Biochemist: Which surface of the target does this antibody Fv cover?

Structural biologist: The target is an HTH HARE-type domain-containing protein from Thermus. The Fv covers an arginine-rich helix, the loop after it and a patch near the amino terminus. All structures and binding effects here are computed, not measured.

Biochemist: Here are the starting sequences.

Target: MAFREWVVEILKEAGRPLHYREVGLKLKEKGHWREVQDPVKIARIRLSALARWHRSPVVALGKGVYALKEEADTSPAP

Binder: VH: EVQLVQSGAEVKKPGSSVKVSCKASGGSISDNEVSWVRQAPGQGLEWMGAIFPFLNATNYAQKFQGRVTITADESTSTAYMELSSLRSEDTAVYYCARTGFSPTALHYWGQGTLVTVSS VL: NFMLTQPHSVSESPGKTVTISCTRSSGSIGRNYVQWYQQRPGSAPTTVIYEYNKRPSGVPDRFSGSIDSSSNSASLTISGLKTEDEADYYCQSLDSSLKGSIFGGGTKLTVL

The predicted pose of the binder on its target:
């Protein structure tokens, strides 16, 4: 499972915007970054880049906080 | 510490392509954005694009879209920039640069690669 | 779709203070970090300020950065000017869509 997919899963599970520190610690807790000594530092760098990618599923809200891009709730009409 | 070492200077003819390499030593490129920035003689810095190796993804400046291809080989810690359909105005020093202190600041810079396009 | 405008050149005497401006044409200066790079002739750029006002290790504290929301600009201030500070200086920030990076046009600092 790629970094992008892990971040999307973490943000979905949280149900709220998360700081990169929280995302980094959750990635380590879930076992994705077992050999990473400083998951907070790496999460800061990688989340910033992920949010800057033109096809990104996340958005930077400022001050190190990231959220899933707002999905239009387009429930099908009955 | 991290050093970025680029391939040597090149002389190219108009209409050809150039591919410049950028090898990281003392560190890797896997976790960081790597940008390519050029500088024409006597001119300022111009951002061309970046690769995010851990995403296998790129962003390109609109000016270079369709002519630039940026790739990375994480196993050799090497980024590449290829510029096609060269013209005389592409004569410049080409730099690779990697983030480090900040997710957005280009802390580590290669030594630059002069590409001269002349007939 | 935005520009970062810098003065083409500035000059000042050793020991004095100089400020180099970087004005953003659209989007807020306060929403996109500004970095400053120093480039001596024949050399690659080096970072002297990142994230508006932070200094990398090894950069003297006479280098400082600030922003001004009312003028939508960032500034690099160099106090106690030394002849070794003579270089080109570039500001850099993200575009409004976060798709890429833009450099200012550069400022040549002459220390006379």
């Amino acid at each position: 499972m790629a970094f992008r997919e892990w971040v999307v899963e973490i943000l979905k599970e949280a149900g709220r915007p998360l700081h990169y520190r929280e995302v980094g610690l959750k990635l380590k807790e879930k076992g994705h970054w077992r050999e990473v000594q400083d998951p907070v530092k790496i999460a800061r760098i990688r989340l910033s880049a992920l949010a800057r990618w033109h096809r990104s599923p996340v958005v930077a809200l400022g001050k190190g906080v990231y959220a899933l891009k707002e999905e239009a709730d387009t429930s099908p009409a009955p | 510490e991290v050093q970025l070492v680029q391939s040597g200077a090149e002389v190219k003819k108009p209409g050809s392509s150039v591919k410049v390499s950028c090898k990281a030593s003392g560190g890797s490129i896997s976790d960081n954005e790597v940008s390519w920035v050029r500088q024409a003689p006597g001119q300022g810095l111009e951002w061309m694009g970046a690769i995010f190796p851990f995403l296998n993804a790129t962003n390109y400046a609109q000016k270079f879209q369709g002519r630039v291809t940026i790739t990375a080989d994480e196993s050799t810690s090497t980024a590449y920039m290829e510029l096609s359909s060269l013209r005389s105005e592409d004569t410049a020093v080409y730099y690779c640069a990697r983030t480090g202190f900040s997710p957005t600041a280009l802390h580590y810079w290669g030594q630059g690669t002069l590409v001269t396009v002349s007939s | 779709n935005f520009m970062l405008t810098q003065p083409h050149s500035v000059s000042e005497s050793p020991g004095k203070t100089v400020t180099i401006s970087c004005t953003r044409s659209s989007g807020s200066i306060g929403r996109n970090y500004v970095q400053w790079y120093q480039q001596r002739p024949g050399s690659a750029p080096t970072t002297v300020i990142y994230e508006y006002n932070k200094r990398p290790s090894g950069v003297p504290d006479r280098f400082s950065g600030s922003i001004d929301s009312s003028s939508n600009s960032a500034s690099l201030t160099i106090s106690g000017l030394k002849t070794e500070d003579e270089a080109d200086y570039y500001c850099q920030s993200l575009d409004s869509s976060l798709k890429g990076s833009i450099f200012g046009g550069g400022t040549k600092l002459t220390v006379l």

H: and L: mark the binder's heavy and light chains, and unprefixed residues belong to the target. Numbering is sequential along each chain.

I'm curious whether tryptophan in place of H:Ala57 leaves the target bound more firmly.

Structural biologist: No, far less firmly, by prediction. This CDR-H2 alanine rests against target Trp53, and the variant yields no reliable pose. A bulky indole may not fit where a methyl group does. The starting design remains the parent sequence, the best so far and the basis for the next variant.

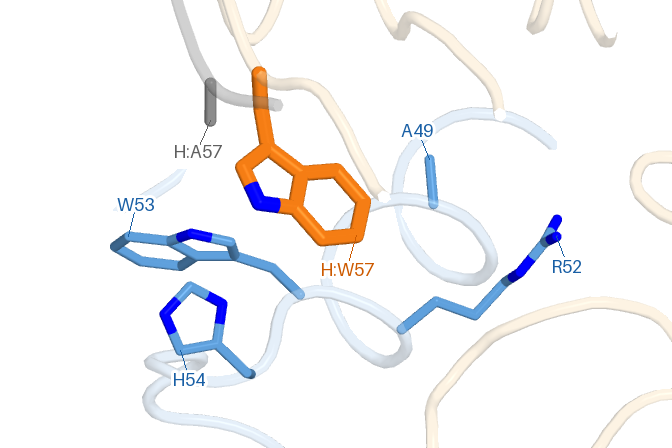
Tryptophan in place of H:Ala57 near target Trp53 and His54, with the old side chain gray, the new one orange and target residues blue. Dashes in these pictures mark polar contacts in a single prediction; some don't hold up in repeat predictions, and the text doesn't count them.

Biochemist: Would leucine in place of H:Phe52 make a stronger or a weaker candidate?

Structural biologist: Much weaker, the prediction suggests. The CDR-H2 phenylalanine lies against target Ala49 and Trp53. With leucine the complex cannot be placed with confidence, so I can only infer that a branched side chain replaces the flat ring poorly.

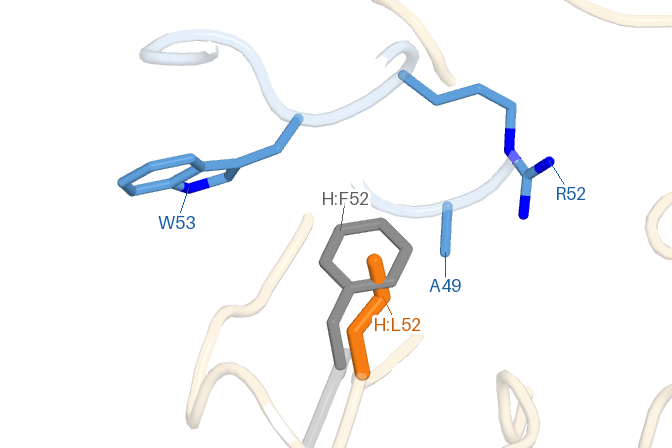
Leucine in place of H:Phe52, with target Ala49, Arg52 and Trp53.

Biochemist: Tell me whether glycine in place of H:Phe54, with lysine in place of H:Leu55, makes binding better or worse.

Structural biologist: Far worse, as modelled. In the parent's CDR-H2, the phenylalanine touches target Phe3, Arg46 and Ala49, while the leucine meets Leu50. The variant has no trustworthy pose. Removing a ring and adding a charge could each spoil this hydrophobic patch, but their effects cannot be separated.

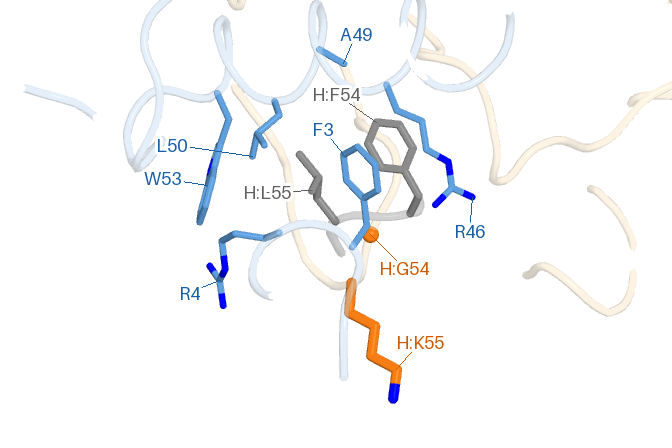
Glycine and lysine in place of H:Phe54 and H:Leu55, laid onto the parent's pose near target Phe3, Arg46, Ala49 and Leu50.

Biochemist: Should I worry that tyrosine in place of H:Ala57, with asparagine in place of L:Leu98, might wreck binding?

Structural biologist: Yes, binding is predicted to worsen greatly, and no dependable pose emerges. The CDR-L3 leucine has no consistent target contact, so crowding between the tyrosine and target Trp53 is my suspicion, though this pair cannot establish it.

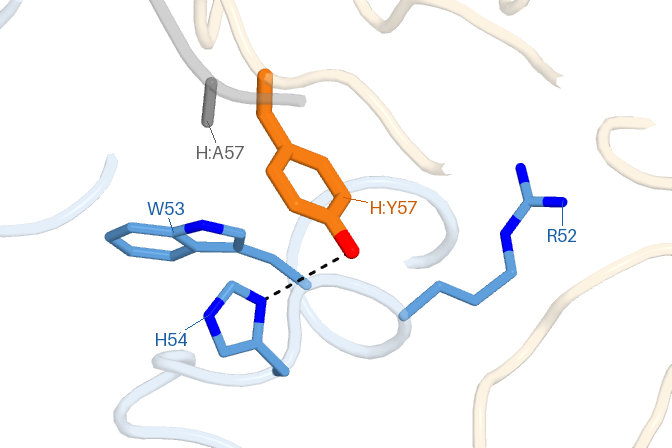
Tyrosine in place of H:Ala57, with target Arg52, Trp53 and His54.

Biochemist: Does tyrosine in place of H:Asn32, with glutamate in place of H:Phe101, hold the target more firmly than the parent sequence does?

Structural biologist: Yes, far more firmly, by prediction. In CDR-H1, the asparagine only grazes target Ile45, whereas the tyrosine packs against it. In CDR-H3, the phenylalanine hardly reaches target Arg44, whereas the glutamate forms a salt bridge with Lys41 and a backbone hydrogen bond to Arg44. Added hydrophobic contact and complementary charge plausibly both help, though neither substitution is isolated. This variant becomes the parent sequence.

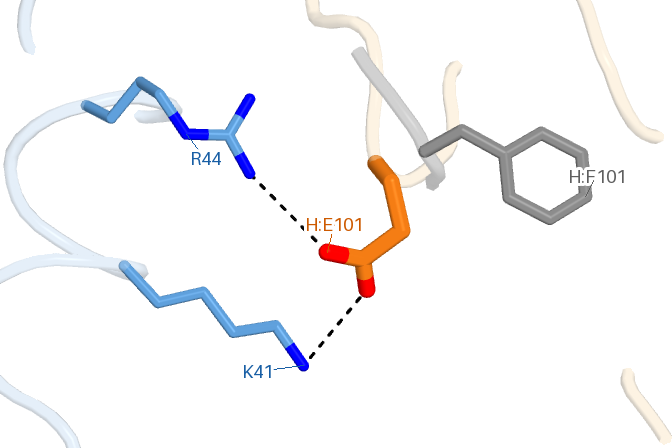
Glutamate in place of H:Phe101, with target Lys41 and Arg44.

Biochemist: Would aspartate in place of H:Glu33, with tryptophan in place of H:Phe54, be a stronger or a weaker candidate?

Structural biologist: Much weaker, as computed. The CDR-H1 aspartate keeps the glutamate's salt bridge to target Arg52. The tryptophan retains the contacts with Phe3, Arg46 and Ala49 and adds Leu50, while H:Leu55 gains Trp53. These contacts don't explain the loss. A shorter acid or a larger ring might strain the fit.

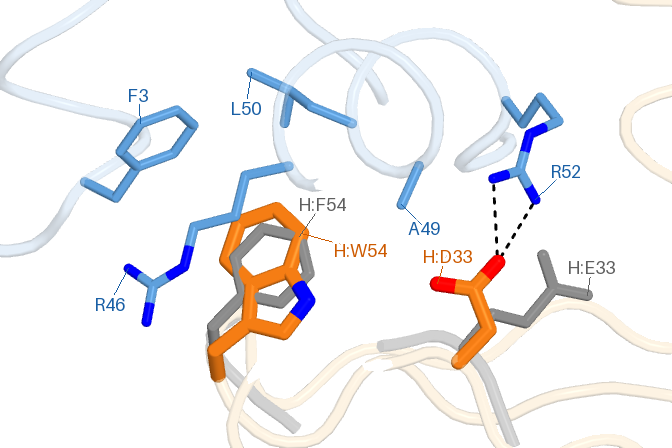
Tryptophan in place of H:Phe54 and aspartate in place of H:Glu33, with target Phe3, Arg46, Ala49, Leu50 and Arg52.

Biochemist: Is binding better or worse with tyrosine in place of H:Ala57 on its own?

Structural biologist: Far worse, the prediction says. The alanine's fit against target Trp53 gives way to a complex with no reliable pose. Tyrosine and tryptophan are each damaging alone, which suggests there is little room here.

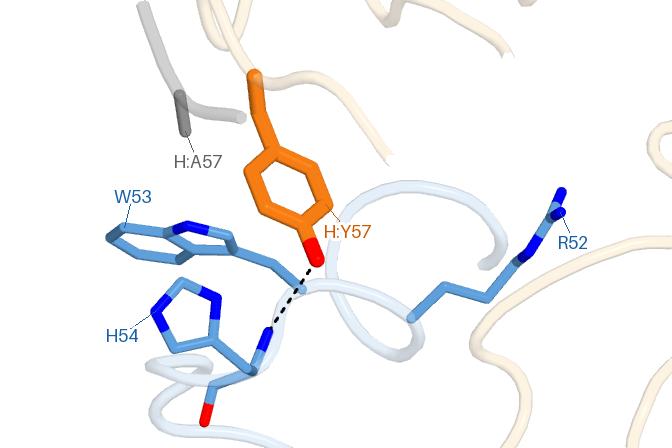
Tyrosine in place of H:Ala57, beside target Arg52, Trp53 and His54.

Biochemist: I'm worried asparagine in place of H:Thr104 might wreck binding. Should I be?

Structural biologist: No, it is predicted to enhance it. Both residues only brush target Ser48 and Arg52 from CDR-H3, so the local contacts offer no explanation. Elsewhere, H:Phe52 now packs against Arg52, hinting at an indirect adjustment. The asparagine joins the parent sequence.

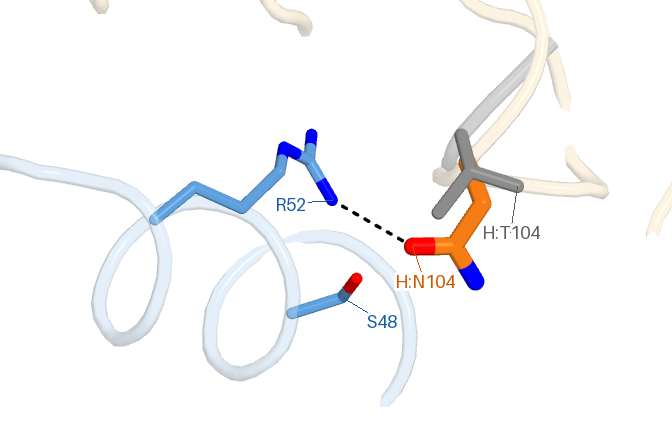
Asparagine in place of H:Thr104, with target Ser48 and Arg52.

Biochemist: I'm curious whether methionine in place of L:Lys99 leaves the target bound more firmly.

Structural biologist: No, far less firmly, as modelled. The CDR-L3 lysine lies along target Arg52, Trp53 and His54, while methionine keeps only Arg52. Lysine's charged tip may suit those aromatic loop residues in a way that a neutral chain of similar length cannot.

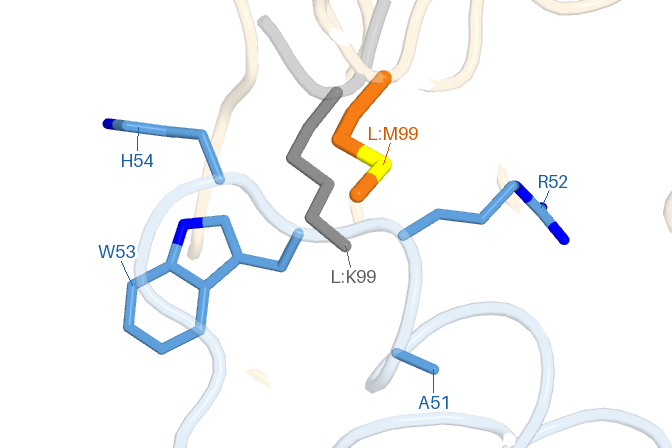
Methionine in place of L:Lys99, with target Arg52, Trp53 and His54.

Biochemist: Would valine in place of H:Phe52, with glutamine in place of H:Asn104, be stronger or weaker?

Structural biologist: Much weaker, by prediction. Valine keeps target Ala49 but loses Arg52 and Trp53, and glutamine lacks even the asparagine's light contacts. Elsewhere, H:Asp31 loses its packing with Ile42, H:Phe54 leaves Ala49, and H:Thr58 loses its backbone hydrogen bond to Trp53, although L:Glu51 gains a salt bridge with Arg44. Valine is probably too small to stand in for the ring, but glutamine may share the blame.

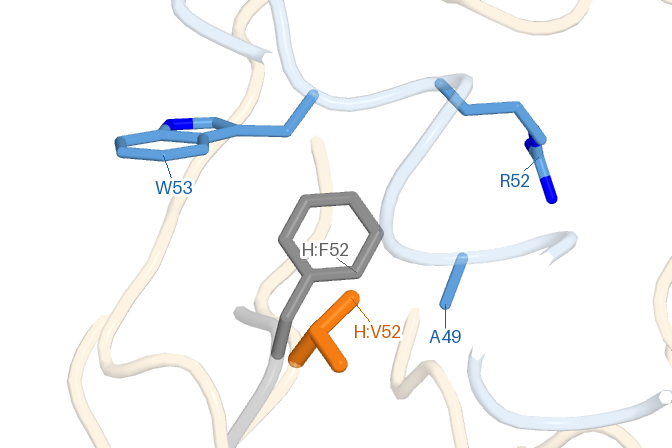
Valine in place of H:Phe52, with target Ala49, Arg52 and Trp53.

Biochemist: Tell me whether leucine in place of L:Arg31 leaves binding better or worse.

Structural biologist: Worse, as computed. Neither residue makes a steady target contact from this CDR-L1 position, so the contacts leave the decline unexplained.

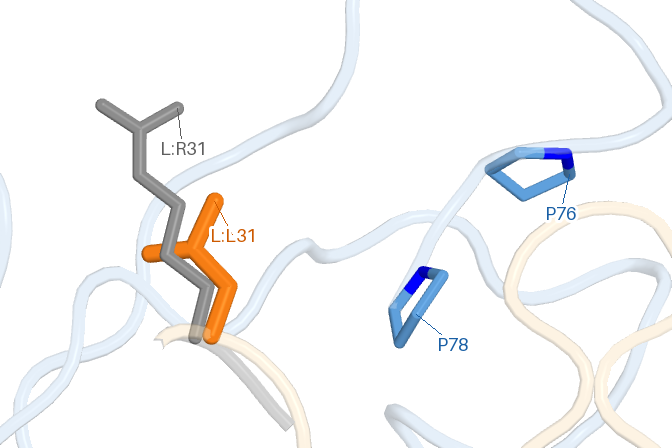
Leucine in place of L:Arg31, with target Pro76 and Pro78.

Biochemist: Should I worry about asparagine in place of H:Ser30?

Structural biologist: No, predicted binding stays about the same. Both small polar residues just skim target Arg46 from CDR-H1, consistent with a position at the rim. The parent sequence keeps its serine.

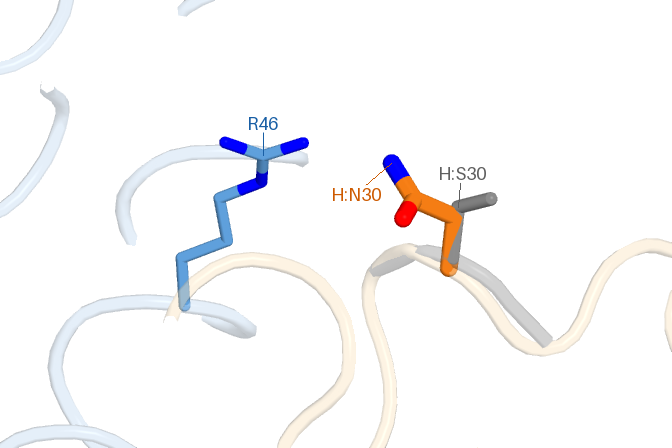
Asparagine in place of H:Ser30, with target Arg46.

Biochemist: Does leucine in place of H:Phe52, with glutamate in place of L:Leu94, hold the target more firmly?

Structural biologist: No, less firmly, by prediction. The new leucine keeps target Ala49 and Trp53 but loses Arg52. In CDR-L3, L:Leu94 has no steady contact in this parent, and the glutamate forms a salt bridge with Arg52. H:Glu101 gains another with Arg44. However, H:Thr58 loses its backbone hydrogen bond to His54, and H:Asn59 loses its bonds to the backbone of Arg52 and His54. The new charge pairs apparently do not make up for the lost packing and hydrogen bonds.

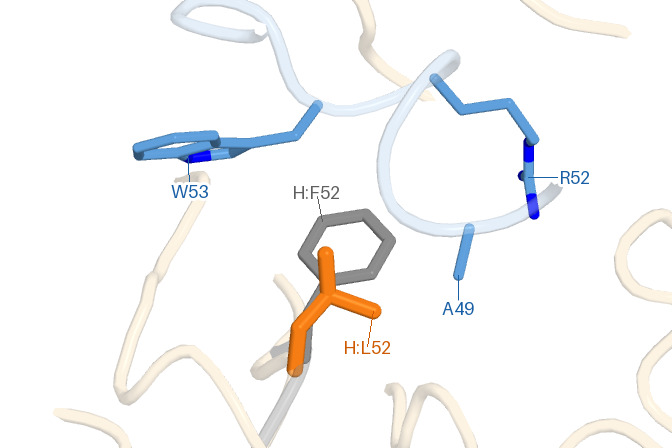
Leucine in place of H:Phe52, beside target Ala49, Arg52 and Trp53.

Biochemist: Would tyrosine in place of H:Phe52, with glutamine in place of H:Glu101, be stronger or weaker?

Structural biologist: Much weaker, as modelled. Tyrosine touches target Ala49 but loses Arg52 and Trp53. Glutamine keeps the backbone hydrogen bond to Arg44 but loses both the packing and the salt bridge with Lys41. The added hydroxyl may displace the ring, and the neutral amide cannot pair charges. Either or both could be responsible.

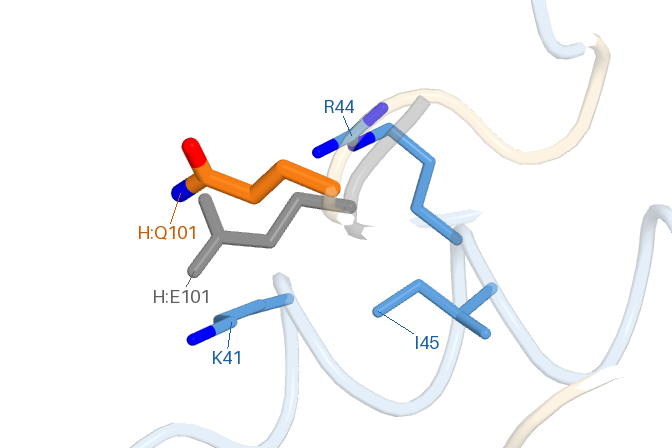
Glutamine in place of H:Glu101, with target Lys41, Arg44 and Ile45.

Biochemist: Is binding better or worse with phenylalanine in place of H:Gly100 and tryptophan in place of L:Arg31?

Structural biologist: Far worse, the prediction says. The CDR-H3 glycine grazes target Ile45, the arginine has no stable contact, and the variant gives no credible pose. A ring replacing glycine might crowd or reshape the loop, but the other substitution could matter too, since leucine there is also unfavorable.

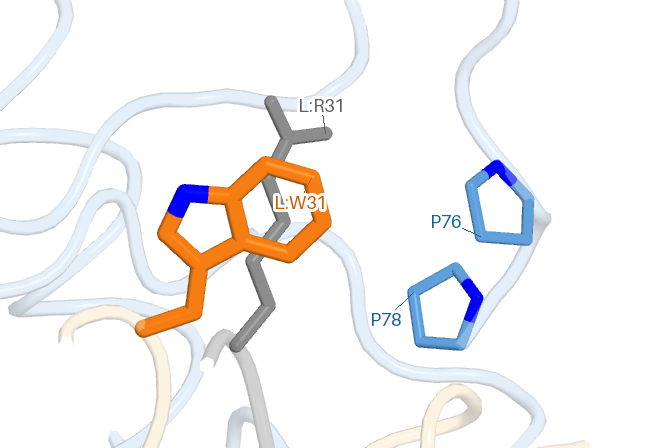
Tryptophan in place of L:Arg31, with target Pro76 and Pro78.

Biochemist: I'm worried about isoleucine in place of H:Asn59, with serine in place of L:Asn32. Should I be?

Structural biologist: Yes, binding is predicted to worsen sharply. In CDR-H2, H:Asn59 packs against target Trp53 and hydrogen-bonds to His54 and to the backbone of Arg52 and His54. The variant adopts a different pose, with isoleucine against Ile45. The CDR-L1 serine brushes Ala2, where the asparagine has no steady contact. Isoleucine's side chain cannot form hydrogen bonds, which may release the target loop, though its effect is not isolated.

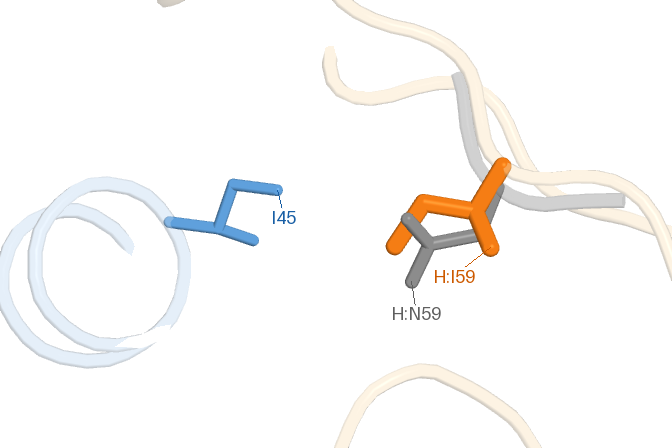
Isoleucine in place of H:Asn59 near target Ile45, with the old binder laid onto the new pose.

Biochemist: Which design comes out best overall?

Structural biologist: The one with tyrosine in place of H:Asn32, glutamate in place of H:Phe101 and asparagine in place of H:Thr104. It is predicted to bind far better than the starting design, with moderate confidence in its interface.

Its sequence is: VH: EVQLVQSGAEVKKPGSSVKVSCKASGGSISDYEVSWVRQAPGQGLEWMGAIFPFLNATNYAQKFQGRVTITADESTSTAYMELSSLRSEDTAVYYCARTGESPNALHYWGQGTLVTVSS VL: NFMLTQPHSVSESPGKTVTISCTRSSGSIGRNYVQWYQQRPGSAPTTVIYEYNKRPSGVPDRFSGSIDSSSNSASLTISGLKTEDEADYYCQSLDSSLKGSIFGGGTKLTVL

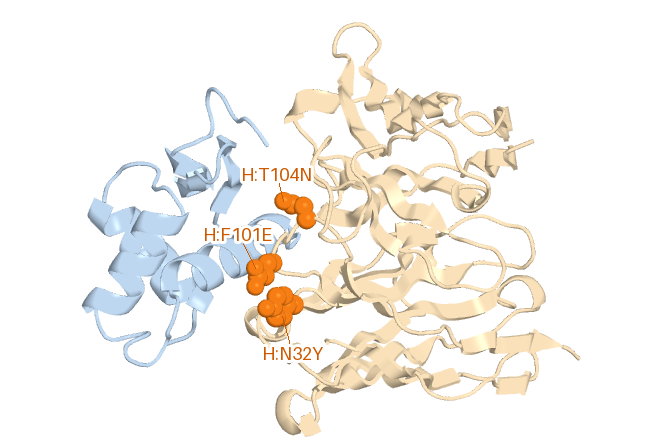
The whole final complex, with the target pale blue, the binder pale orange and side chains that differ from the start as orange spheres.

Biochemist: So what does this target want from a binder?

Structural biologist: The predictions favor acids facing the basic helix: H:Asp31 at Arg46, H:Glu33 at Arg52 and H:Glu101 at Lys41. Alongside them they favor close hydrophobic packing, with H:Tyr32 on Ile45, H:Phe52 across Ala49, Arg52 and Trp53, H:Phe54 on Phe3, Arg46 and Ala49, and H:Leu55 on Leu50. H:Pro103 meets Ser48 and Arg52, and asparagine is preferred to threonine next to it. At the target's Trp53 and His54 loop, they favor a small H:Ala57, backbone hydrogen bonds from H:Thr58, an amide at H:Asn59 and the long, charged L:Lys99.

They argue against large rings in place of H:Ala57, methionine in place of L:Lys99 and leucine in place of L:Arg31. Every variant replacing H:Phe52, H:Phe54 or H:Asn59 also fares worse, though most carry a second substitution. Extra contacts alone do not ensure better predicted binding, and the favored variants add theirs while preserving the CDR-H2 packing and hydrogen bonds.